# Side-chain changes in a minibinder against a bacterial kinase

The target, a bacterial kinase or one domain of it: MEAVILVGIQATGKSTFYHHQFGRTHVRINLDMLKTRHREQQFLDTCLVTRQRFVVDNTNPTPAERQRYIQPAQQQGFSITGYYFESKLAAALIRNCDRTPDQRIPDKGIRGTASRLILPTYDEGFDQLFSVRLLPHQQFSVEDWQL

The starting design, a 93-residue minibinder: QEPLSRRQRRRLEAVRPRLERRLRRALRRAYGARSARIVDARSLSPGTLHVFVQTDDGRIFLFLLFLDDNEVAFIANIDNDDEPVNAVFNLDQ

Modelled complex:
């Protein structure tokens, strides 16, 4: 069973990538969808008990936030895969400005996430790590992790 | 996963007609199910239930029911690798 952790600031293509690559095979865990950390935890616990493959589609900027999912998934024998989305602040702010009003978030939120972002490492418990870059026309370049 | 308390059972029964109607609609859209019914429910916490739903073809699906908000999240097919349905809906809407 696979647990996939997406990592990156807002407006970097995480949700689009989920739908393209995992939407047919993996359950989506998303804090905005679930509204609270309590519900997210119960959703996660249900995925683990029922042996559902899942993707955590949150920003997940720090190792502590990523451990919320990695530690319990490893304890249940899940493999842990990470995808780091290239998080260039200026590009993300431009893409956010081009979002529809209901999807747009305050620039302060993106800047705050960027300031906290710590690149993932294998020491966190990832069995696999990849880098993802958003290309034109909602395409993606996916490469093995380069440290 | 514990048996329901008397309070939880009462809360579930109060929403059961709406819950089954919404679950039938979701499972029909996602999996073509012609009917669906709740076959079991278990306590995850005082405010959250696991709800097990069986469709006409015998498949079992798992939902979370958040009692305080009358919200339902996540459909899992616990019998096979069917495509998951990622949904959150409110029973009062």
């Amino acid at each position: 069973m696979e647990a996939v952790i997406l990592v990156g600031i807002q407006a970097t293509g995480k949700s689009t990538f989920y739908h393209h690559q995992f939407g047919r095979t993996h359950v989506r865990i998303n804090l905005d969808m679930l509204k609270t950390r309590h519900r997210e935890q119960q959703f996660l616990d249900t995925c683990l008990v029922t042996r559902q493959r899942f993707v955590v589609d949150n920003t997940n900027p720090t190792p502590a936030e990523r451990q919320r999912y990695i530690q319990p998934a490893q304890q249940q024998g899940f493999s842990i895969t990470g995808y780091y989305f290239e998080s260039k602040l200026a590009a993300a702010l431009i893409r956010n400005c081009d979002r529809t009003p209901d999807q747009r978030i305050p620039d302060k939120g993106i800047r705050g996430t960027a300031s906290r972002l710590i690149l993932p490492t294998y020491d966190e418990g990832f069995d696999q790590l990849f880098s993802v870059r958003l290309l034109p026309h909602q395409q993606f370049s996916v490469e093995d992790w380069q440290l | 996963q514990e048996p329901l308390s008397r309070r939880q059972r009462r809360r579930l029964e109060a929403v059961r007609p709406r819950l089954e109607r919404r679950l039938r609609r979701a499972l029909r859209r996602a999996y073509g199910a012609r009917s669906a019914r709740i076959v079991d429910a278990r306590s995850l916490s005082p405010g959250t239930l696991h709800v097990f739903v069986q469709t006409d073809d015998g498949r079992i699906f798992l939902f979370l029911l958040f009692l305080d908000d009358n919200e339902v999240a996540f459909i899992a097919n616990i019998d096979n690798d069917d495509e998951p349905v990622n949904a959150v809906f409110n029973l009062d809407q």

The site centred on a target helix bearing R39, Q42, F43, T46 and T50, with loop residues nearby and a second patch running from R24 to R28. The binder laid its strands against the helix and reached the second patch with a loop. All structures and binding effects here were computed rather than measured. Each trial altered the running best, initially the starting design, and every change refers to a binder residue.

## 1. F66Q

The F66Q variant was predicted to engage the target less strongly than the starting design did. On the binder's third strand, F66 had rested against target R39, and with glutamine the complex could not be modelled reliably. An aromatic face can pair favorably with arginine, which a flexible amide probably could not reproduce.

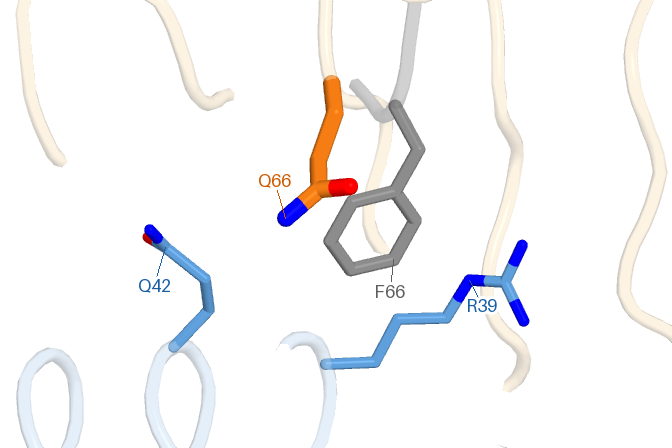
F66Q near target R39 and Q42, with the old side chain gray, the new one orange and target residues blue. Each close-up shows one of several predicted models, with close polar atoms joined by dashes; the text counts only contacts that most of the models share.

## 2. D82G

For the D82G variant, predicted affinity improved greatly, making it the running best. Neither residue at this loop position kept a steady hold on the target. Elsewhere, binder D68 replaced binder E71 in a salt bridge to target R39. Glycine may have relaxed the loop, but the contacts do not explain so large a gain.

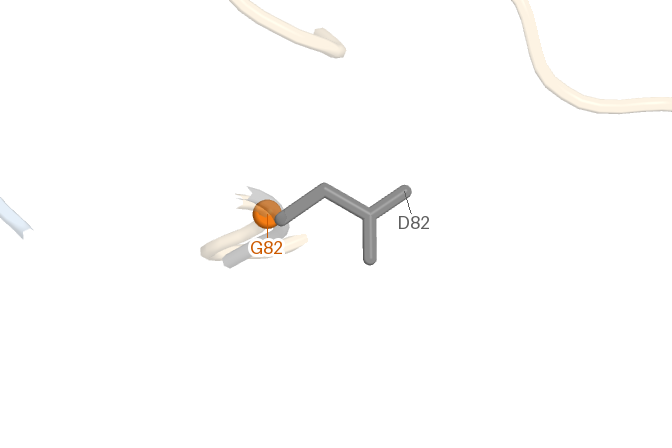
D82G, with no target residue near enough to draw.

## 3. E83Y and P84I

Set against the running best, the E83Y and P84I variant showed inferior modelled binding. Loop position 83 still lay against target R24, and position 84 against target R24 through V27, so the contacts offer no explanation. Losing proline's rigidity might have mattered, although neither change was tested alone.

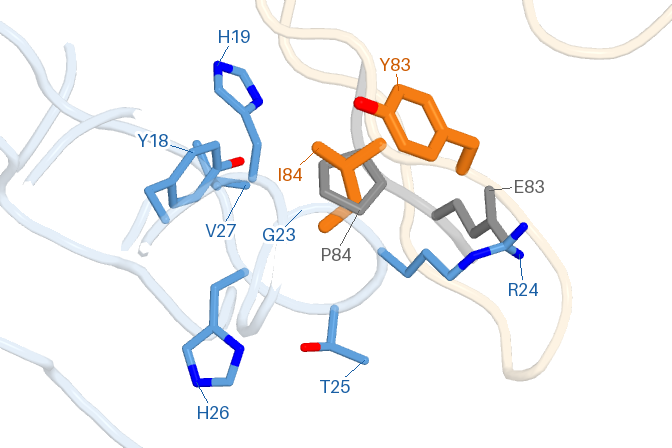
E83Y and P84I near target residues including R24, T25, H26 and V27.

## 4. A76G

Under A76G, computed affinity moved downward. Alanine on the binder's fourth strand had nestled against target Q52, whereas glycine only grazed target V27. In this background, removing the methyl group apparently cost more than it returned.

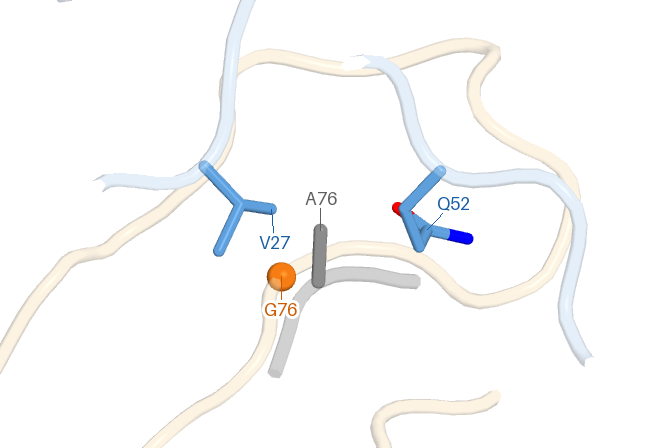
A76G beside target V27 and Q52.

## 5. D69M and I78V

The variant with D69M and I78V was predicted to engage the target far less strongly than the running best did. In the binder's loops, D69 had formed a salt bridge with target R39, while I78 had brushed target T50 and Q52. The variant had no dependable placement. The lost charge was a plausible cause, though this trial could not separate the changes.

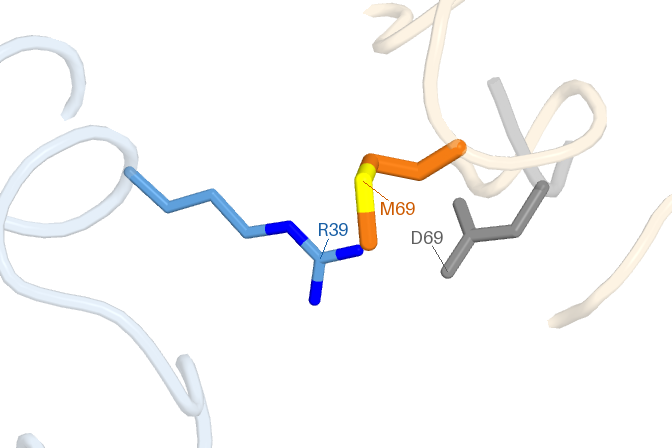
D69M beside target R39.

## 6. F74G

For the F74G variant, expected affinity improved, and the change was carried forward. Both residues at this fourth-strand position only skimmed target F43. Binder L64, F66 and E71 gained packing against target T46, Q42 and R39, respectively, while binder T48 lost its hydrogen bond and D68 and E71 their salt bridges. Removing the ring may have let the sheet settle differently.

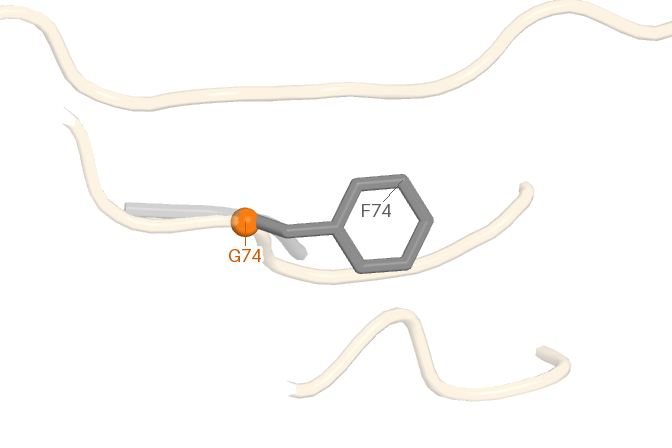
F74G, with no target residue within drawing distance.

## 7. F66D

The F66D variant's modelled binding was far inferior to that of the running best. Aspartate formed a salt bridge with target R39, replacing the ring's packing against target R39 and Q42. Binder L44 also lost contact with target Q42, and binder L64 with target T46. Complementary charge was apparently a poor substitute for aromatic surface.

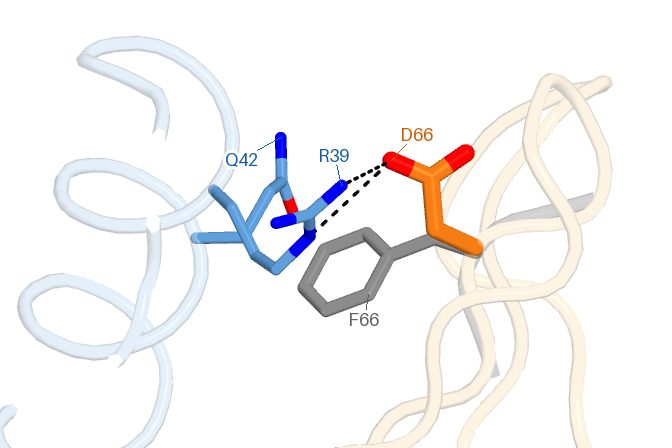
F66D beside target R39 and Q42.

## 8. F66Q and A76H

Under F66Q and A76H, predicted affinity fell steeply. Binder F66 had leaned on target R39 and Q42, and binder A76 on target Q52, but the variant gave no trustworthy complex. F66Q had already been unfavorable alone, and histidine may have added crowding.

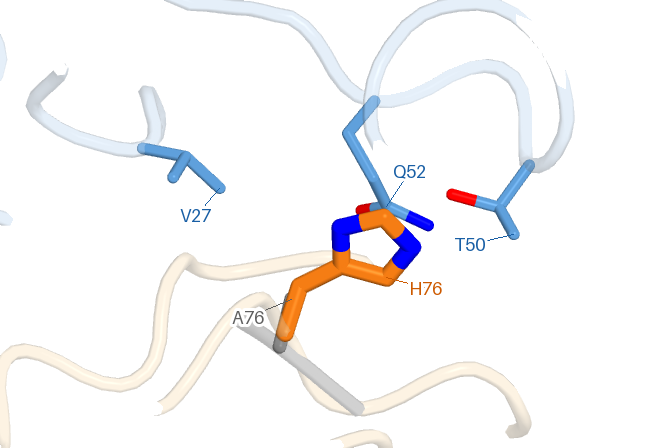
A76H near target V27, T50 and Q52, with the variant laid onto the earlier design's pose.

## 9. A76G

The A76G variant was now predicted to engage the target more strongly than the running best did, and replaced it. Contact with target Q52 became faint, but binder T48 regained its hydrogen bond to target Q42, and binder D68 and E71 their salt bridges to target R39 and K35. Only F74G distinguished this background from that of trial 4, suggesting that the two glycines together allowed a better fit.

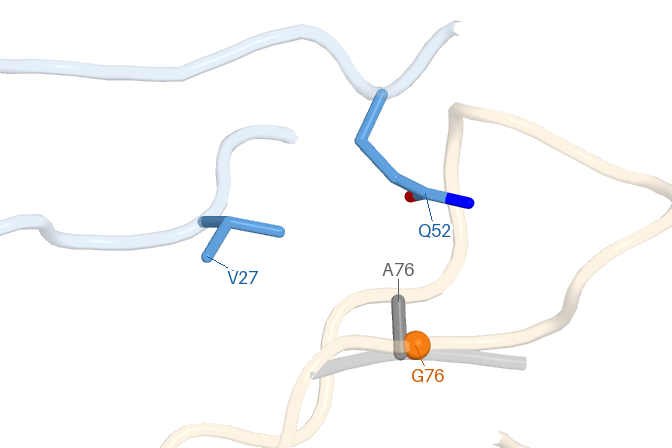
A76G beside target V27 and Q52.

## 10. T48Q

For the T48Q variant, computed affinity declined sharply. Threonine on the second strand had hydrogen-bonded to target Q42. The longer glutamine still touched that residue but bonded to target H38 instead, and binder L44 and S45 lost their contacts with Q42. The new bond seems to have come at the expense of a well-fitted cluster.

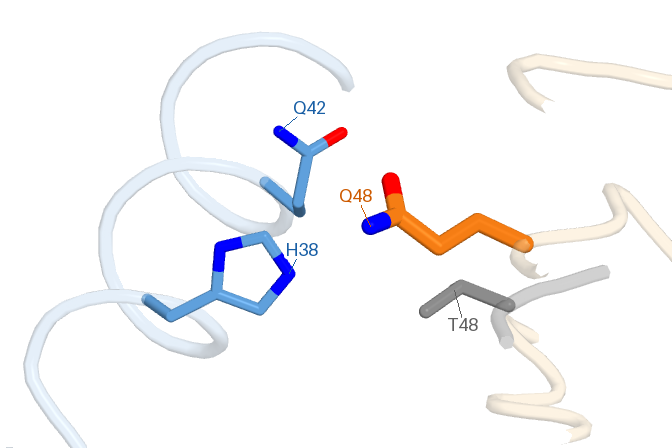
T48Q beside target H38 and Q42.

## 11. F66L

Compared with the running best, the F66L variant was far inferior in predicted binding. Phenylalanine had lain against target R39, whereas leucine left the binder's placement uncertain. Hydrophobicity alone therefore seemed insufficient, pointing again to the flat ring.

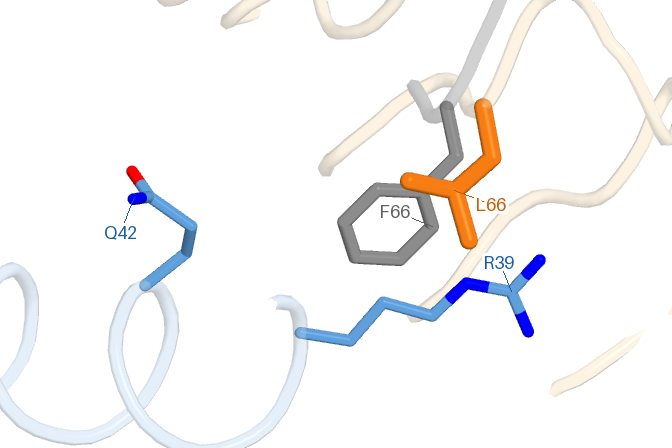
F66L beside target R39 and Q42.

## 12. H50N

Under H50N, modelled affinity dropped a long way. Histidine on the second strand had both pressed against target T46 and hydrogen-bonded to it, while asparagine scarcely reached it. Asparagine can make similar bonds, but was probably too short here.

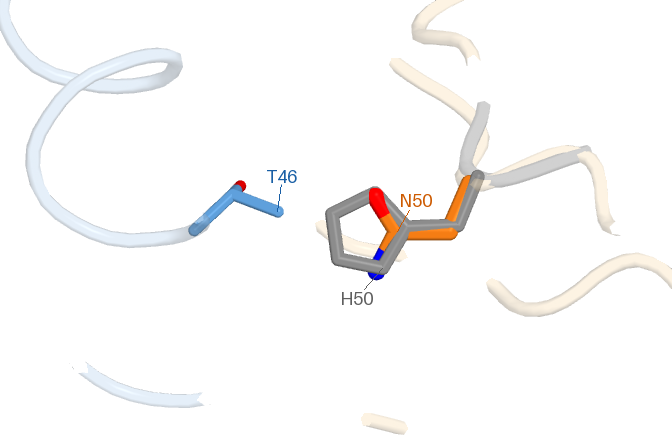
H50N beside target T46.

## 13. L44H and F66H

The variant with L44H and F66H was expected to engage the target much less strongly than the running best did. L44, on the binder's first strand, had sat against target Q42, and F66 against target R39. No reliable arrangement emerged for the variant. Histidine's small, polar ring may have suited neither position, but the effects were not separated.

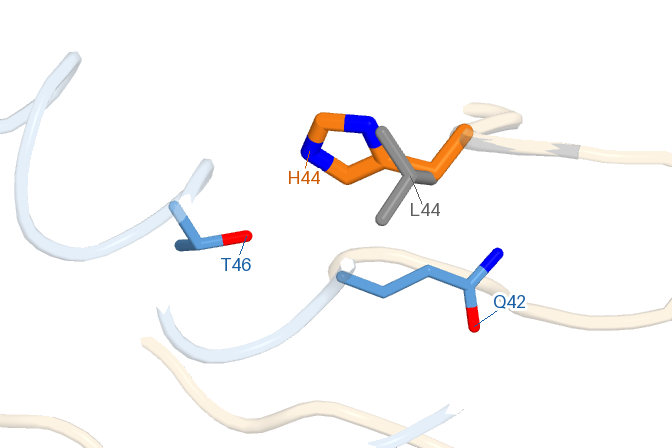
L44H near target Q42 and T46, with the variant laid onto the earlier design's pose.

## 14. I75A

For the I75A variant, predicted affinity declined. Isoleucine on the fourth strand had fitted against target F43, T46 and Q52, whereas alanine made only glancing contact with target V27 and F43. The truncation probably left a partly hydrophobic hollow underfilled.

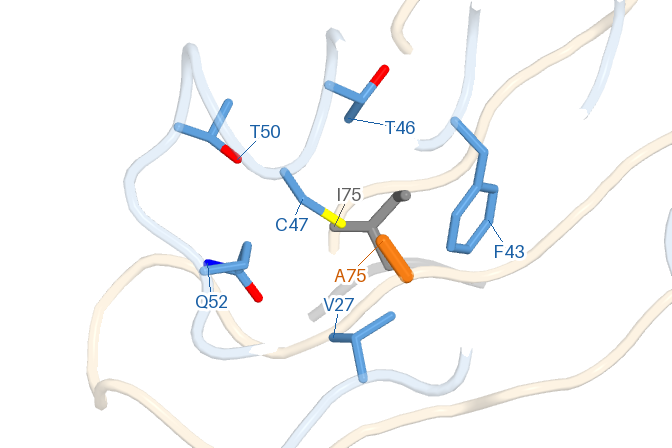
I75A among target V27, F43, T46, C47, T50 and Q52.

## 15. D68E and D81P

Set against the running best, the D68E and D81P variant showed superior computed binding, and both loop changes were kept. Position 68 went from a salt bridge with target R39 to a light touch. Position 81 stayed against target M1 and R53 but lost its salt bridge to R53. Proline may have compensated by stiffening the loop, though neither change can be credited alone.

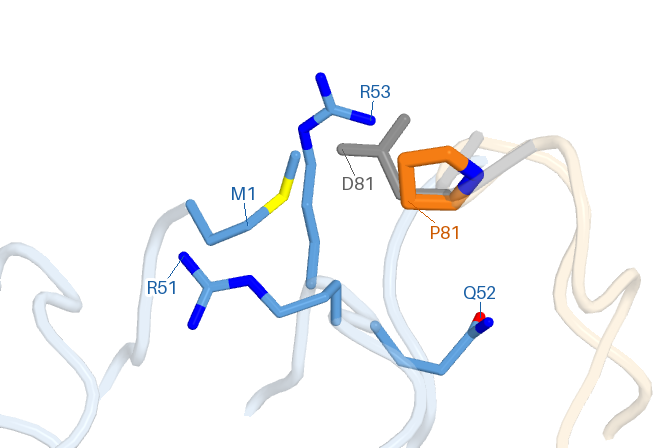
D81P near target M1, R51, Q52 and R53.

## 16. I75H

Under I75H, expected affinity moved sharply downward. Histidine retained isoleucine's contacts, added target V27 and C47, and hydrogen-bonded to the C47 backbone. Those gains do not explain the result, but burying a polar ring could have carried a heavy cost in desolvation or strain.

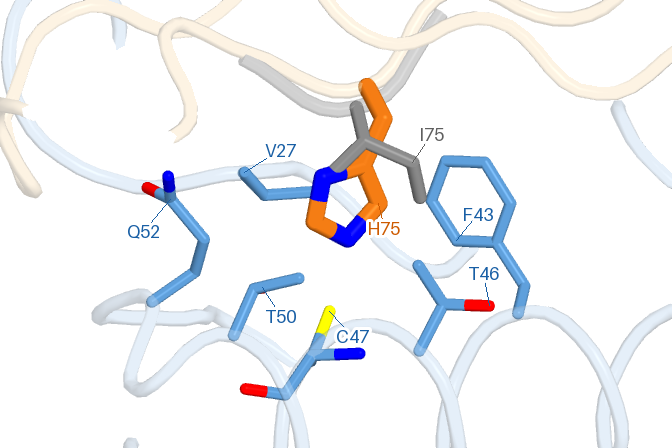
I75H among target V27, F43, T46, C47, T50 and Q52.

## 17. I78V

The I78V variant was predicted to engage the target about as strongly as the running best did, and isoleucine stayed. It had lightly touched target T50 and Q52, while valine brushed only Q52. This tolerance suggests that D69M caused the loss in trial 5, although the background differed.

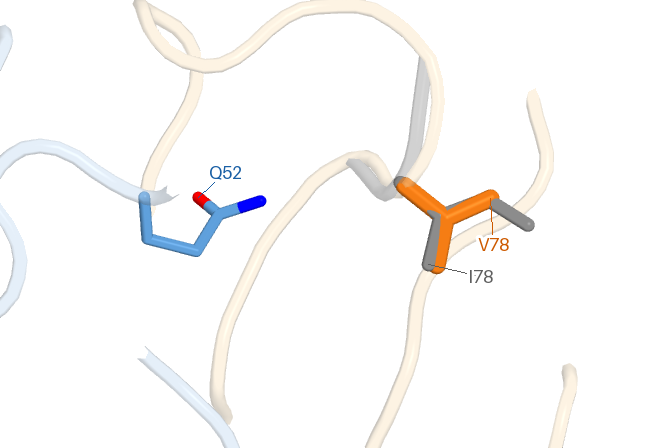
I78V beside target Q52.

## 18. P81E

For the P81E variant, modelled affinity declined. Glutamate remained against target M1 and R53, adding a salt bridge and a backbone hydrogen bond to R53, so the contacts do not account for the loss. As in trial 15, the design with proline outranked the one with an acid here, perhaps because loop shape mattered more than charge.

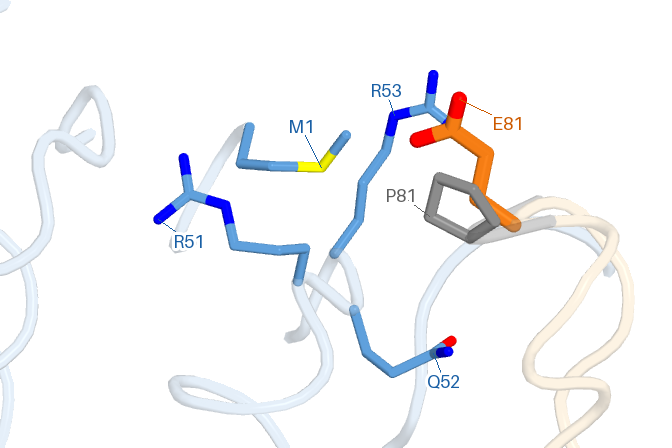
P81E near target M1, R51, Q52 and R53.

## The overall best design

The design from trial 15 ranked highest, with predicted binding far better than the start's. It carried D68E, F74G, A76G, D81P and D82G.

Its sequence: QEPLSRRQRRRLEAVRPRLERRLRRALRRAYGARSARIVDARSLSPGTLHVFVQTDDGRIFLFLLFLEDNEVAGIGNIDNPGEPVNAVFNLDQ

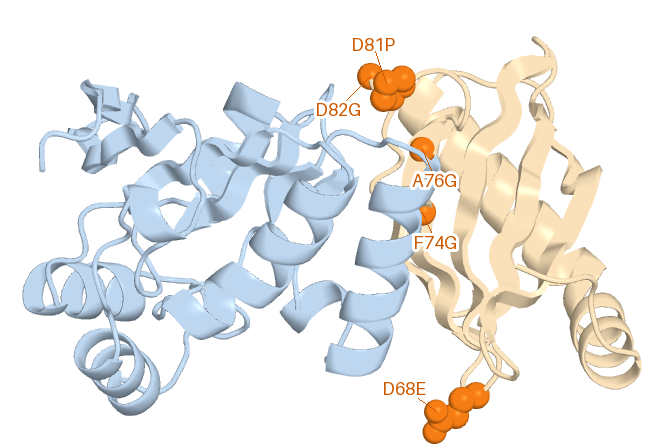
The final complex, with the target pale blue, the binder pale orange and side chains that differ from the start as orange spheres.

## What this target wants from a binder

Along the target helix, the predictions favor phenylalanine at binder position 66 against R39, a bulky nonpolar isoleucine at 75 against F43, and hydrogen-bonding groups of suitable reach: threonine at 48 for Q42 and histidine at 50 for T46. An acid at 69 probably helps by pairing with target R39. Binder L62, L64, A73, N86 and V88 also lined the interface but were never varied.

The predictions also favor glycine at binder positions 82 and 74, glycine at 76 once 74 is glycine, and proline at 81, with a less certain case for keeping E83 and P84. They argue against replacing the ring at 66, lengthening 48, shortening 50, or making 75 small or polar, even when a substitution offers a new hydrogen bond or salt bridge.